# Reading a nanobody interface, substitution by substitution

The surface this nanobody covers is a largely hydrophobic helix face, together with a neighbouring strand and nearby loops. It belongs to the FUZ/MON1/HPS1 first Longin domain-containing protein of Hexamita inflata. The structures and binding effects below are estimates from computer modelling, not measurements.

Target sequence: MIHRLVYYLDTQKSPICDLSFTKDIVSDVGALMNTFKALQKFSAQTAHQNLVKTQFIKNQQTYSAVIFFKENQTALFVVSEATDAFEQKLQKVSEKMFNLKQNERIREEVVEVLKNELE

Starting nanobody: QVQLQESGGGLVQPGGSLRLSCAASGRIPDNNLMSWFRQAPGKEREFVATATSSGDLTFYADSVQGRFTVSRDNAKNTVYLQMNSLKPEDTAVYYCAIINLEDIDNLEAYWGQGTQVTVSS

Predicted complex (target, then binder):
């Protein structure tokens, strides 16, 4: 289950889009984005990775963050559980998202990709 | 100007546990991450775990998820790493870091000297 998708450029303070699918689990999206930007900078292991998985705890609940990178683009998915099969679906979604044209319809196009790939 | 001192490292058998501590002193930024990184010989430094200054969120590398727990005591300016079910692959120097989030365009980190963790039979 996807709870939230944050799609952003590394050079921007605000996300390109921020989609919530369930009750707000993370109220401070800026803190989430800034944490991953910092981890990208100071973790040499991510320099060669197009995928980072981490878990985080909020209000005694465990969530997974599955993060995909391409160039300066980042797609951050907050999910209940990141099985290998689900991760592969999210990878397909991210690849399609990263190929979308940057314009004022980007949010609508991201939603369409999610519907087509995840039902 | 932040000084960090790690402690709690040592030699432990596979399956064992250790608790690392890192005390910070000096001018600690209000908006920060207190983080653990590790570096094994001949390898690059890797992220292990971090906690936000609000205390709301903790983050873990996939390789340590479910075995390690990060926590912090802001009154003591101290971050902890509880390491359970240790494996030989966890052998490394563990570094504490404070990452300053006040200026996201110019991220700075302050590093401790490291503490050795060795998991061996």
């Amino acid at each position: 289950m996807i709870h939230r998708l944050v799609y952003y450029l590394d050079t921007q303070k605000s996300p390109i889009c921020d989609l919530s699918f369930t009750k707000d689990i993370v109220s401070d999206v800026g803190a989430l984005m800034n944490t991953f930007k910092a981890l990208q900078k100071f973790s040499a292991q991510t320099a060669h990775q197009n995928l980072v998985k981490t878990q985080f705890i909020k209000n005694q609940q465990t969530y997974s963050a599955v993060i995909f990178f391409k160039e300066n683009q980042t797609a951050l998915f907050v999910v209940s559980e990141a099985t290998d099969a689900f991760e592969q679906k999210l990878q397909k979604v991210s690849e399609k998202m990263f190929n979308l044209k940057q314009n004022e319809r980007i949010r609508e196009e991201v939603v369409e990709v999610l519907k087509n790939e995840l039902e | 100007q932040v000084q960090l001192q790690e402690s709690g490292g040592g030699l432990v058998q596979p399956g064992g546990s250790l608790r690392l501590s890192c005390a910070a002193s000096g001018r600690i930024p209000d908006n920060n991450l207190m983080s653990w990184f590790r570096q094994a010989p001949g390898k690059e430094r890797e992220f292990v775990a971090t906690a936000t200054s609000s205390g709301d969120l903790t983050f873990y590398a996939d390789s340590v998820q479910g075995r390690f727990t990060v926590s912090r005591d802001n009154a003591k300016n101290t971050v902890y790493l509880q390491m359970n079910s240790l494996k030989p692959e966890d052998t490394a120097v563990y570094y504490c870091a404070i990452i300053n989030l006040e200026d996201i365009d110019n991220l700075e980190a302050y590093w401790g000297q490291g503490t050795q963790v060795t998991v061996s039979s």

Numbering is sequential along each chain, with no antibody scheme applied. Substitutions are always in the binder, and each design is compared with the parent sequence, meaning the best one so far.

## D56W

Q: Is D56W predicted to be a gain-of-affinity substitution?

A: No, it reduces predicted affinity. In CDR2, D56 forms a salt bridge with target K58, whereas tryptophan only grazes target S27, F56 and I57. The large ring apparently gains too little packing to repay the lost charge pair. The parent sequence stays.

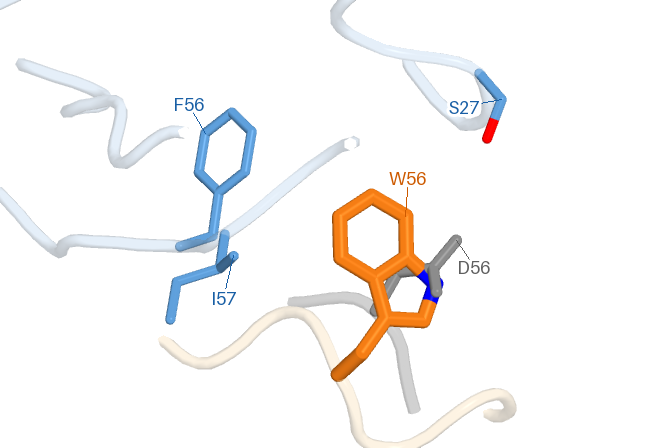
D56W near target S27, F56 and I57, with the old binder laid onto the new pose; the old side chain is gray, the new one orange and target residues blue. Dashes in these pictures mark polar contacts in a single prediction; the discussion ignores those that don't recur across predictions.

## L33F, I104T and L107G

Q: If the binder carried L33F, I104T and L107G, would its predicted binding get stronger?

A: No, it would weaken instead. CDR1 position 33 moves from target T35 to A38 and L39. In CDR3, position 104 trades target K13, N34 and K37 for A38, and glycine at 107 gives up leucine's hold on target A38, K41 and F42. Lost CDR3 packing may matter, but no substitution is isolated. None is kept.

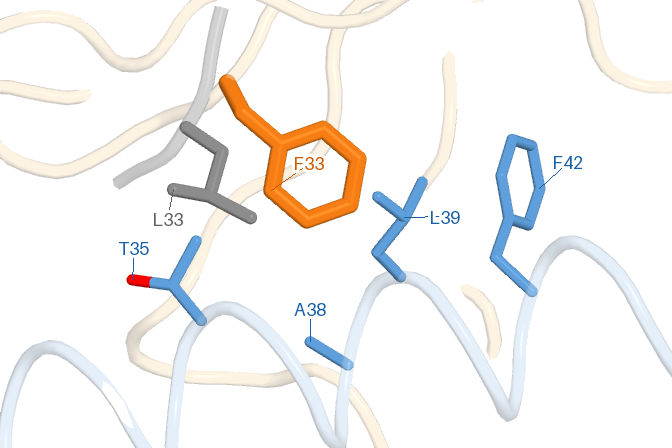
L33F with target T35, A38, L39 and F42.

## L57V, I104H and A109L

Q: What consequence do L57V, I104H and A109L have for modelled binding?

A: Binding is predicted to become weaker. CDR2 position 57 still rests on target F56, and CDR3 position 109 on target F42. Histidine at 104 adds a hydrogen bond to target N34 but loses K37. These modest changes do not clearly explain the decline, and the parent sequence stands.

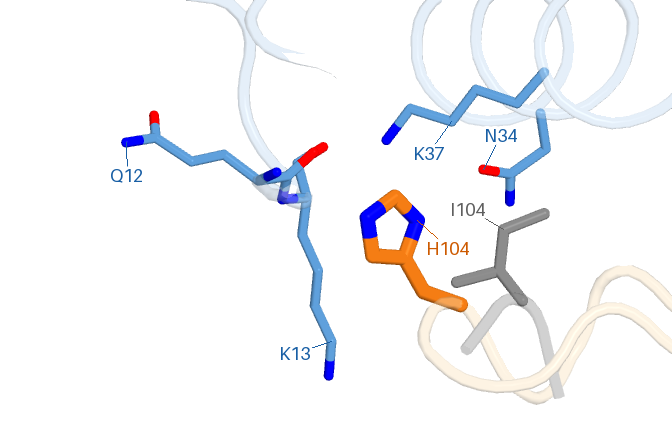
I104H with target Q12, K13, N34 and K37.

## L33W

Q: If you tried L33W, what outcome for binding would you anticipate?

A: A large predicted decline. Leucine sits against T35 on the target helix, but with tryptophan no reliable binding pose emerges. The space is probably too tight for such a ring, which would also fit the poorer design containing L33F. Leucine stays.

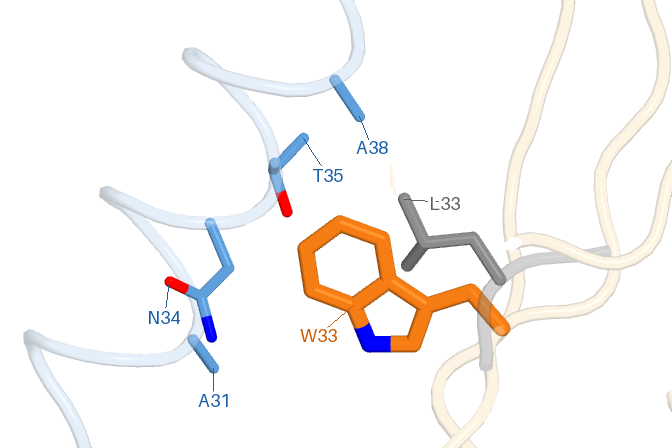
L33W with target A31, N34, T35 and A38.

## F59D

Q: Is F59D expected to be a gain-of-affinity substitution?

A: No, it sharply reduces predicted affinity. In CDR2, F59 spans the target's helix and strand, touching L32, T35, F36 and T54. Aspartate keeps only T54, to which it hydrogen-bonds, and the backbone hydrogen bond from binder Y60 to that residue disappears. A short, charged side chain likely suits this greasy patch poorly. F59D is dropped.

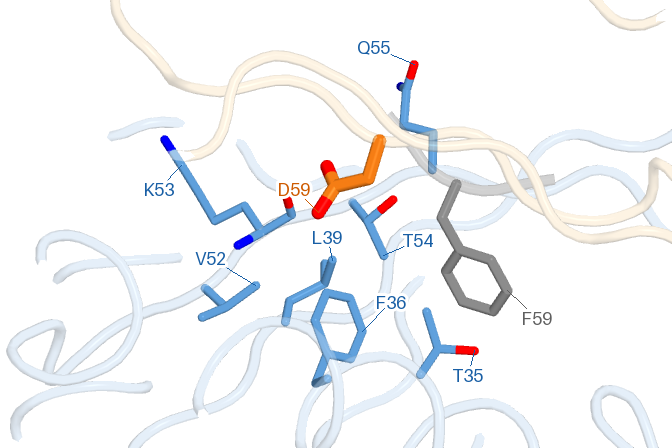
F59D with target T35, F36, L39 and T54.

## T50L

Q: If the binder carried T50L, would its modelled binding get stronger?

A: No, predicted binding would stay about the same. Threonine at this CDR2 position lies against target L39, and leucine reaches T35 as well. The hydrophobic side chain seems to fit, but its extra reach brings no clear benefit. The parent sequence is unchanged.

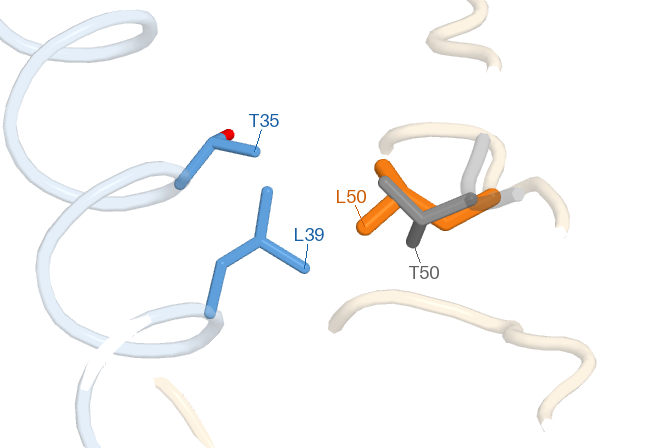
T50L with target T35 and L39.

## D105E

Q: What consequence does D105E have for predicted binding?

A: Essentially none. In CDR3, D105 forms a salt bridge with target K13, which the longer glutamate hardly reaches. That bridge therefore seems to contribute little, as is common for charge pairs exposed to water. D105E is not adopted.

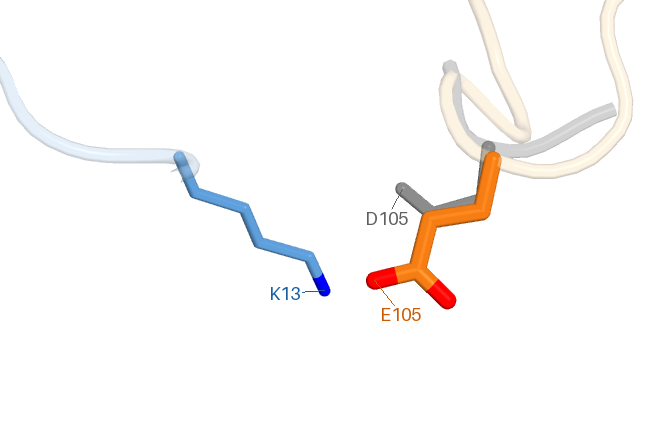
D105E with target K13.

## E108K

Q: If you tried E108K, what outcome for binding would you anticipate?

A: Essentially no predicted change. Both glutamate and lysine at this CDR3 position merely brush target F42. With no charged partner in contact, reversing the charge plausibly matters little. The parent sequence keeps E108.

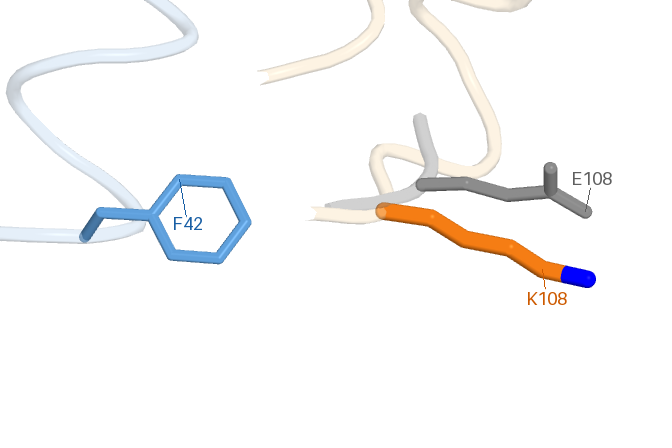
E108K with target F42.

## T58W, F59V and L107D

Q: Are T58W, F59V and L107D together predicted to give a gain of affinity?

A: No, predicted affinity is about unchanged. CDR2 position 58 goes from skimming the target strand to lying against I57, with a hydrogen bond between the backbones. Valine at 59 holds target F36 and T54 but loses L32 and T35. Aspartate at 107 exchanges packing on target A38 and F42 for a salt bridge with K41. Gains and losses may cancel, and none of these is carried forward.

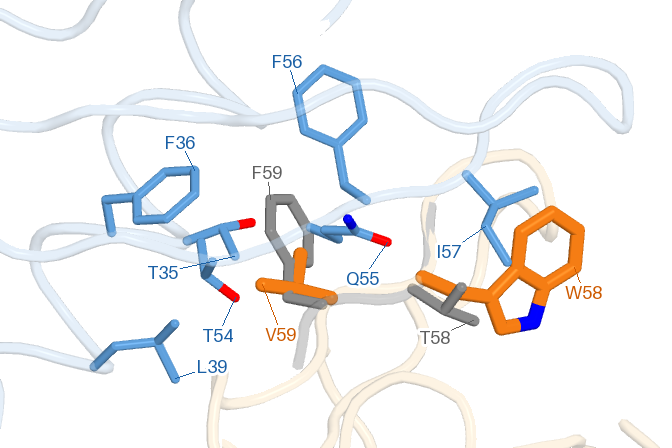
F59V and T58W with target F36, T54, F56 and I57.

## L101G, E102D and I104L

Q: If the binder carried L101G, E102D and I104L in CDR3, would its predicted binding get stronger?

A: No, it would weaken instead. Position 101, formerly in light contact with target N34 and A38, gains a backbone hydrogen bond to N34. Position 102 has no lasting contact either way, and 104 loses target K13. Further off, binder T50 and F59 lose target L39 and F36, respectively, so the altered loop may disturb packing elsewhere. The parent sequence stays.

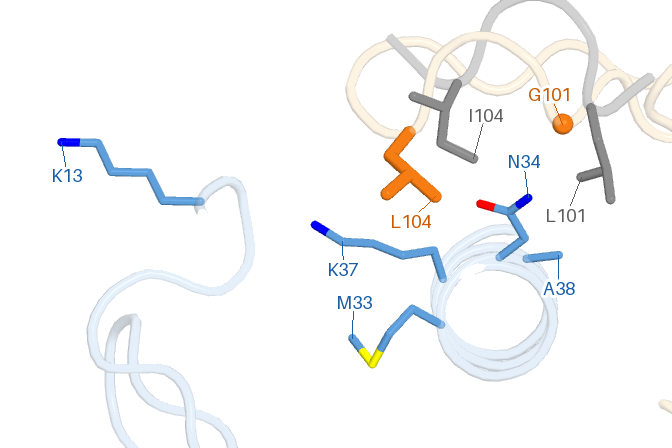
I104L and L101G with target K13, N34, K37 and A38.

## I99F

Q: What consequence does I99F have for modelled binding?

A: Predicted binding becomes weaker. Isoleucine and phenylalanine at this CDR3 position both touch target A38 and F42, so the contacts do not explain the loss. The rigid ring may simply fit less comfortably. I99 stays.

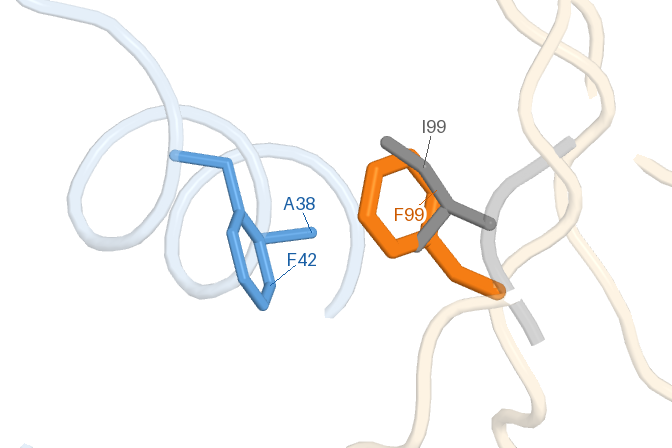
I99F with target A38 and F42.

## L107F

Q: If you tried L107F, what outcome for binding would you anticipate?

A: Essentially no predicted change. Phenylalanine keeps target A38, F42 and the backbone hydrogen bond to K41, while swapping packing on K41 for N34 and K37. This site appears to have room for a ring without rewarding it. Leucine is retained.

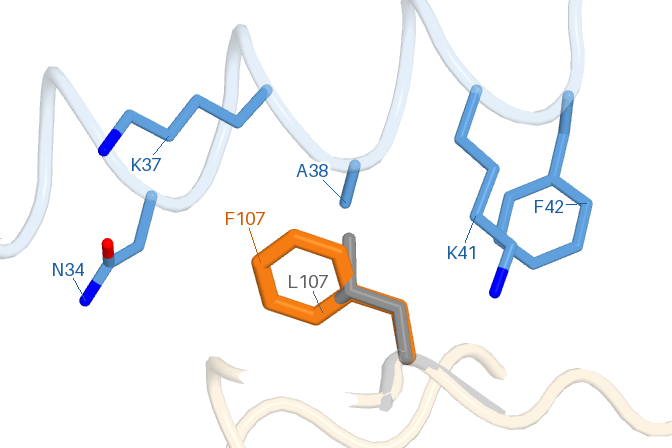
L107F with target N34, K37, A38, K41 and F42.

## L101F, L107N and A109G

Q: Are L101F, L107N and A109G together expected to give a gain of affinity?

A: No, they reduce predicted affinity. Phenylalanine at 101 settles against target A31 and N34. Asparagine at 107 keeps the backbone hydrogen bond to target K41 but none of leucine's packing, and glycine at 109 largely lets go of target F42. Thinner coverage of the helix may be responsible, though the substitutions cannot be separated. The set is discarded.

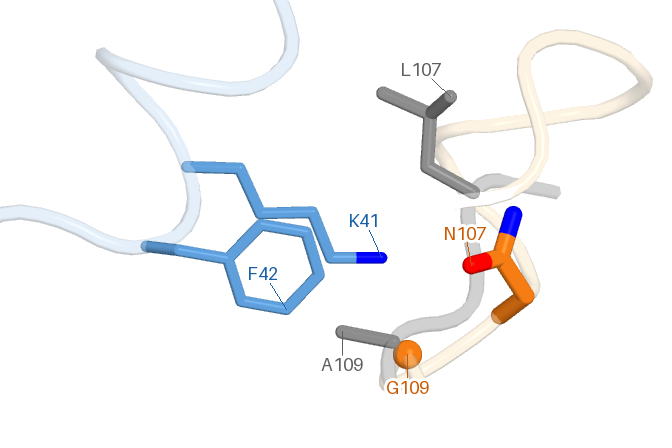
L107N and A109G with target K41 and F42, the old binder laid onto the new pose.

## T50V, F59L and A109G

Q: If the binder carried T50V, F59L and A109G, would its predicted binding get stronger?

A: Yes, it would get stronger, and this design becomes the parent sequence. Valine at 50 stays on target L39, replacing threonine's hydroxyl with a methyl group. Leucine at 59 keeps target F36 and T54 and exchanges L32 and T35 for F56, while glycine at 109 only brushes target F42.

The whole pose also shifts. Binder framework residues F37 and R45 reach target A47, and binder F47 gains a backbone hydrogen bond to target Q49. Binder Y60 loses its hydrogen bond to target T54, and binder L57 moves from target F56 to L32 and T35. The new seating may explain the gain, but no single substitution can take the credit.

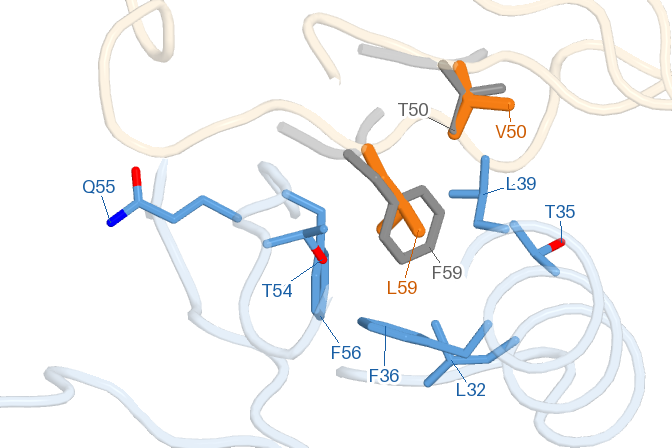
F59L and T50V with target F36, L39, T54 and F56.

## L57R

Q: What consequence does L57R have for modelled binding?

A: Predicted binding becomes much weaker. Leucine is now nestled against target L32 and T35, whereas arginine only skims target D28, A31 and L32, forming no salt bridge with D28. Binder L107 also loses target F42. A long, charged side chain seems ill suited to this mostly nonpolar spot, and L57R is dropped.

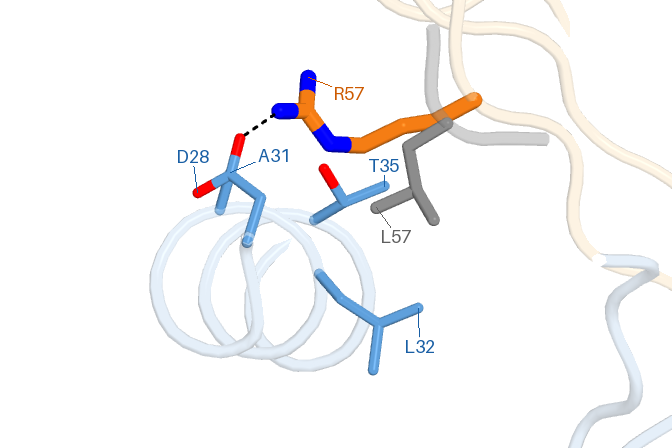
L57R with target D28, A31, L32 and T35.

## S35N, L59A and D105Y

Q: If you tried S35N, L59A and D105Y, what outcome for binding would you anticipate?

A: A large predicted decline. CDR1 position 35 stays in faint contact with target L39. Alanine at 59 loses leucine's packing on target F36, T54 and F56. Position 105 trades the backbone hydrogen bond it now makes to target K41 for contact with T11. Lost bulk at 59 is a plausible cause, echoing F59D, though it is not isolated here. The parent sequence stands.

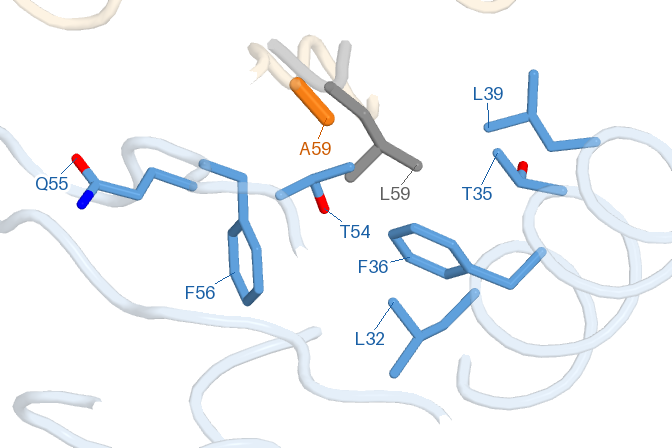
L59A with target F36, T54, Q55 and F56.

## L57V

Q: Is L57V alone predicted to be a gain-of-affinity substitution?

A: Yes, predicted affinity improves, and L57V is kept. Valine preserves the contacts with target L32 and T35 and adds A31, suggesting that a compact side chain sits more snugly on the helix. The gain comes despite binder D56 approaching the like-charged target D28. L57V also appears in an earlier, poorer design, but with other substitutions and while position 57 faces target F56.

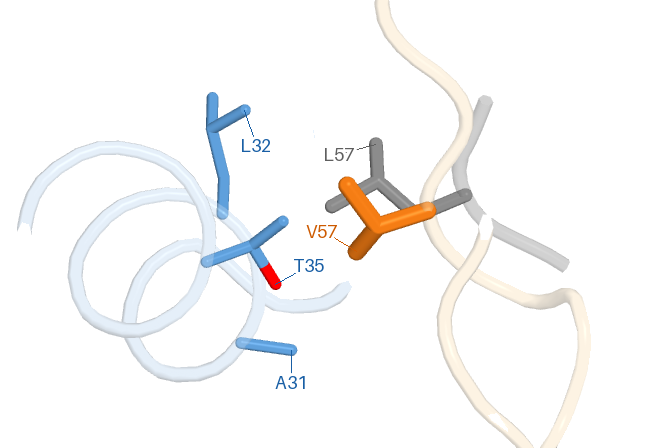
L57V with target A31, L32 and T35.

## What this target wants from a binder

The best design carries T50V, L57V, F59L and A109G. It is predicted to bind far better than the starting nanobody, with a confidently modelled interface.

Final sequence: QVQLQESGGGLVQPGGSLRLSCAASGRIPDNNLMSWFRQAPGKEREFVAVATSSGDVTLYADSVQGRFTVSRDNAKNTVYLQMNSLKPEDTAVYYCAIINLEDIDNLEGYWGQGTQVTVSS

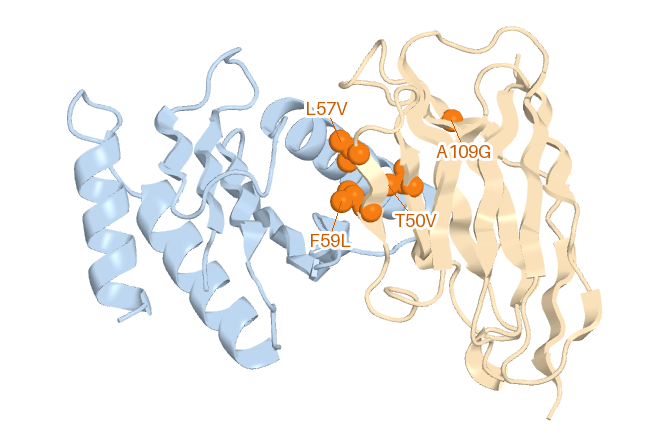
The whole final complex, with the target pale blue, the binder pale orange and side chains that differ from the start as orange spheres.

The predictions favor moderately sized hydrophobic side chains along the target helix. In the binder, V57 covers target A31, L32 and T35, V50 meets target L39, and L59 joins target L32 and F36 to the strand at T54 and F56. Binder F37, A97, I99, L107 and W111 surround target F42. Binder F47 adds packing on target L39, L51 and T54, while binder Y60, D62 and Q65 supply polar contacts with target K53, Q55 and T62. These framework residues are untested by substitution.

The predictions argue against tryptophan at binder positions 33 and 56, phenylalanine at 99, arginine at 57, and aspartate or probably alanine at 59. Positions 105 and 108 tolerate the charged replacements tried, and 107 accepts phenylalanine, all without a predicted gain. Overall, the models favor a close nonpolar fit over added bulk, judged in the pose the binder currently adopts.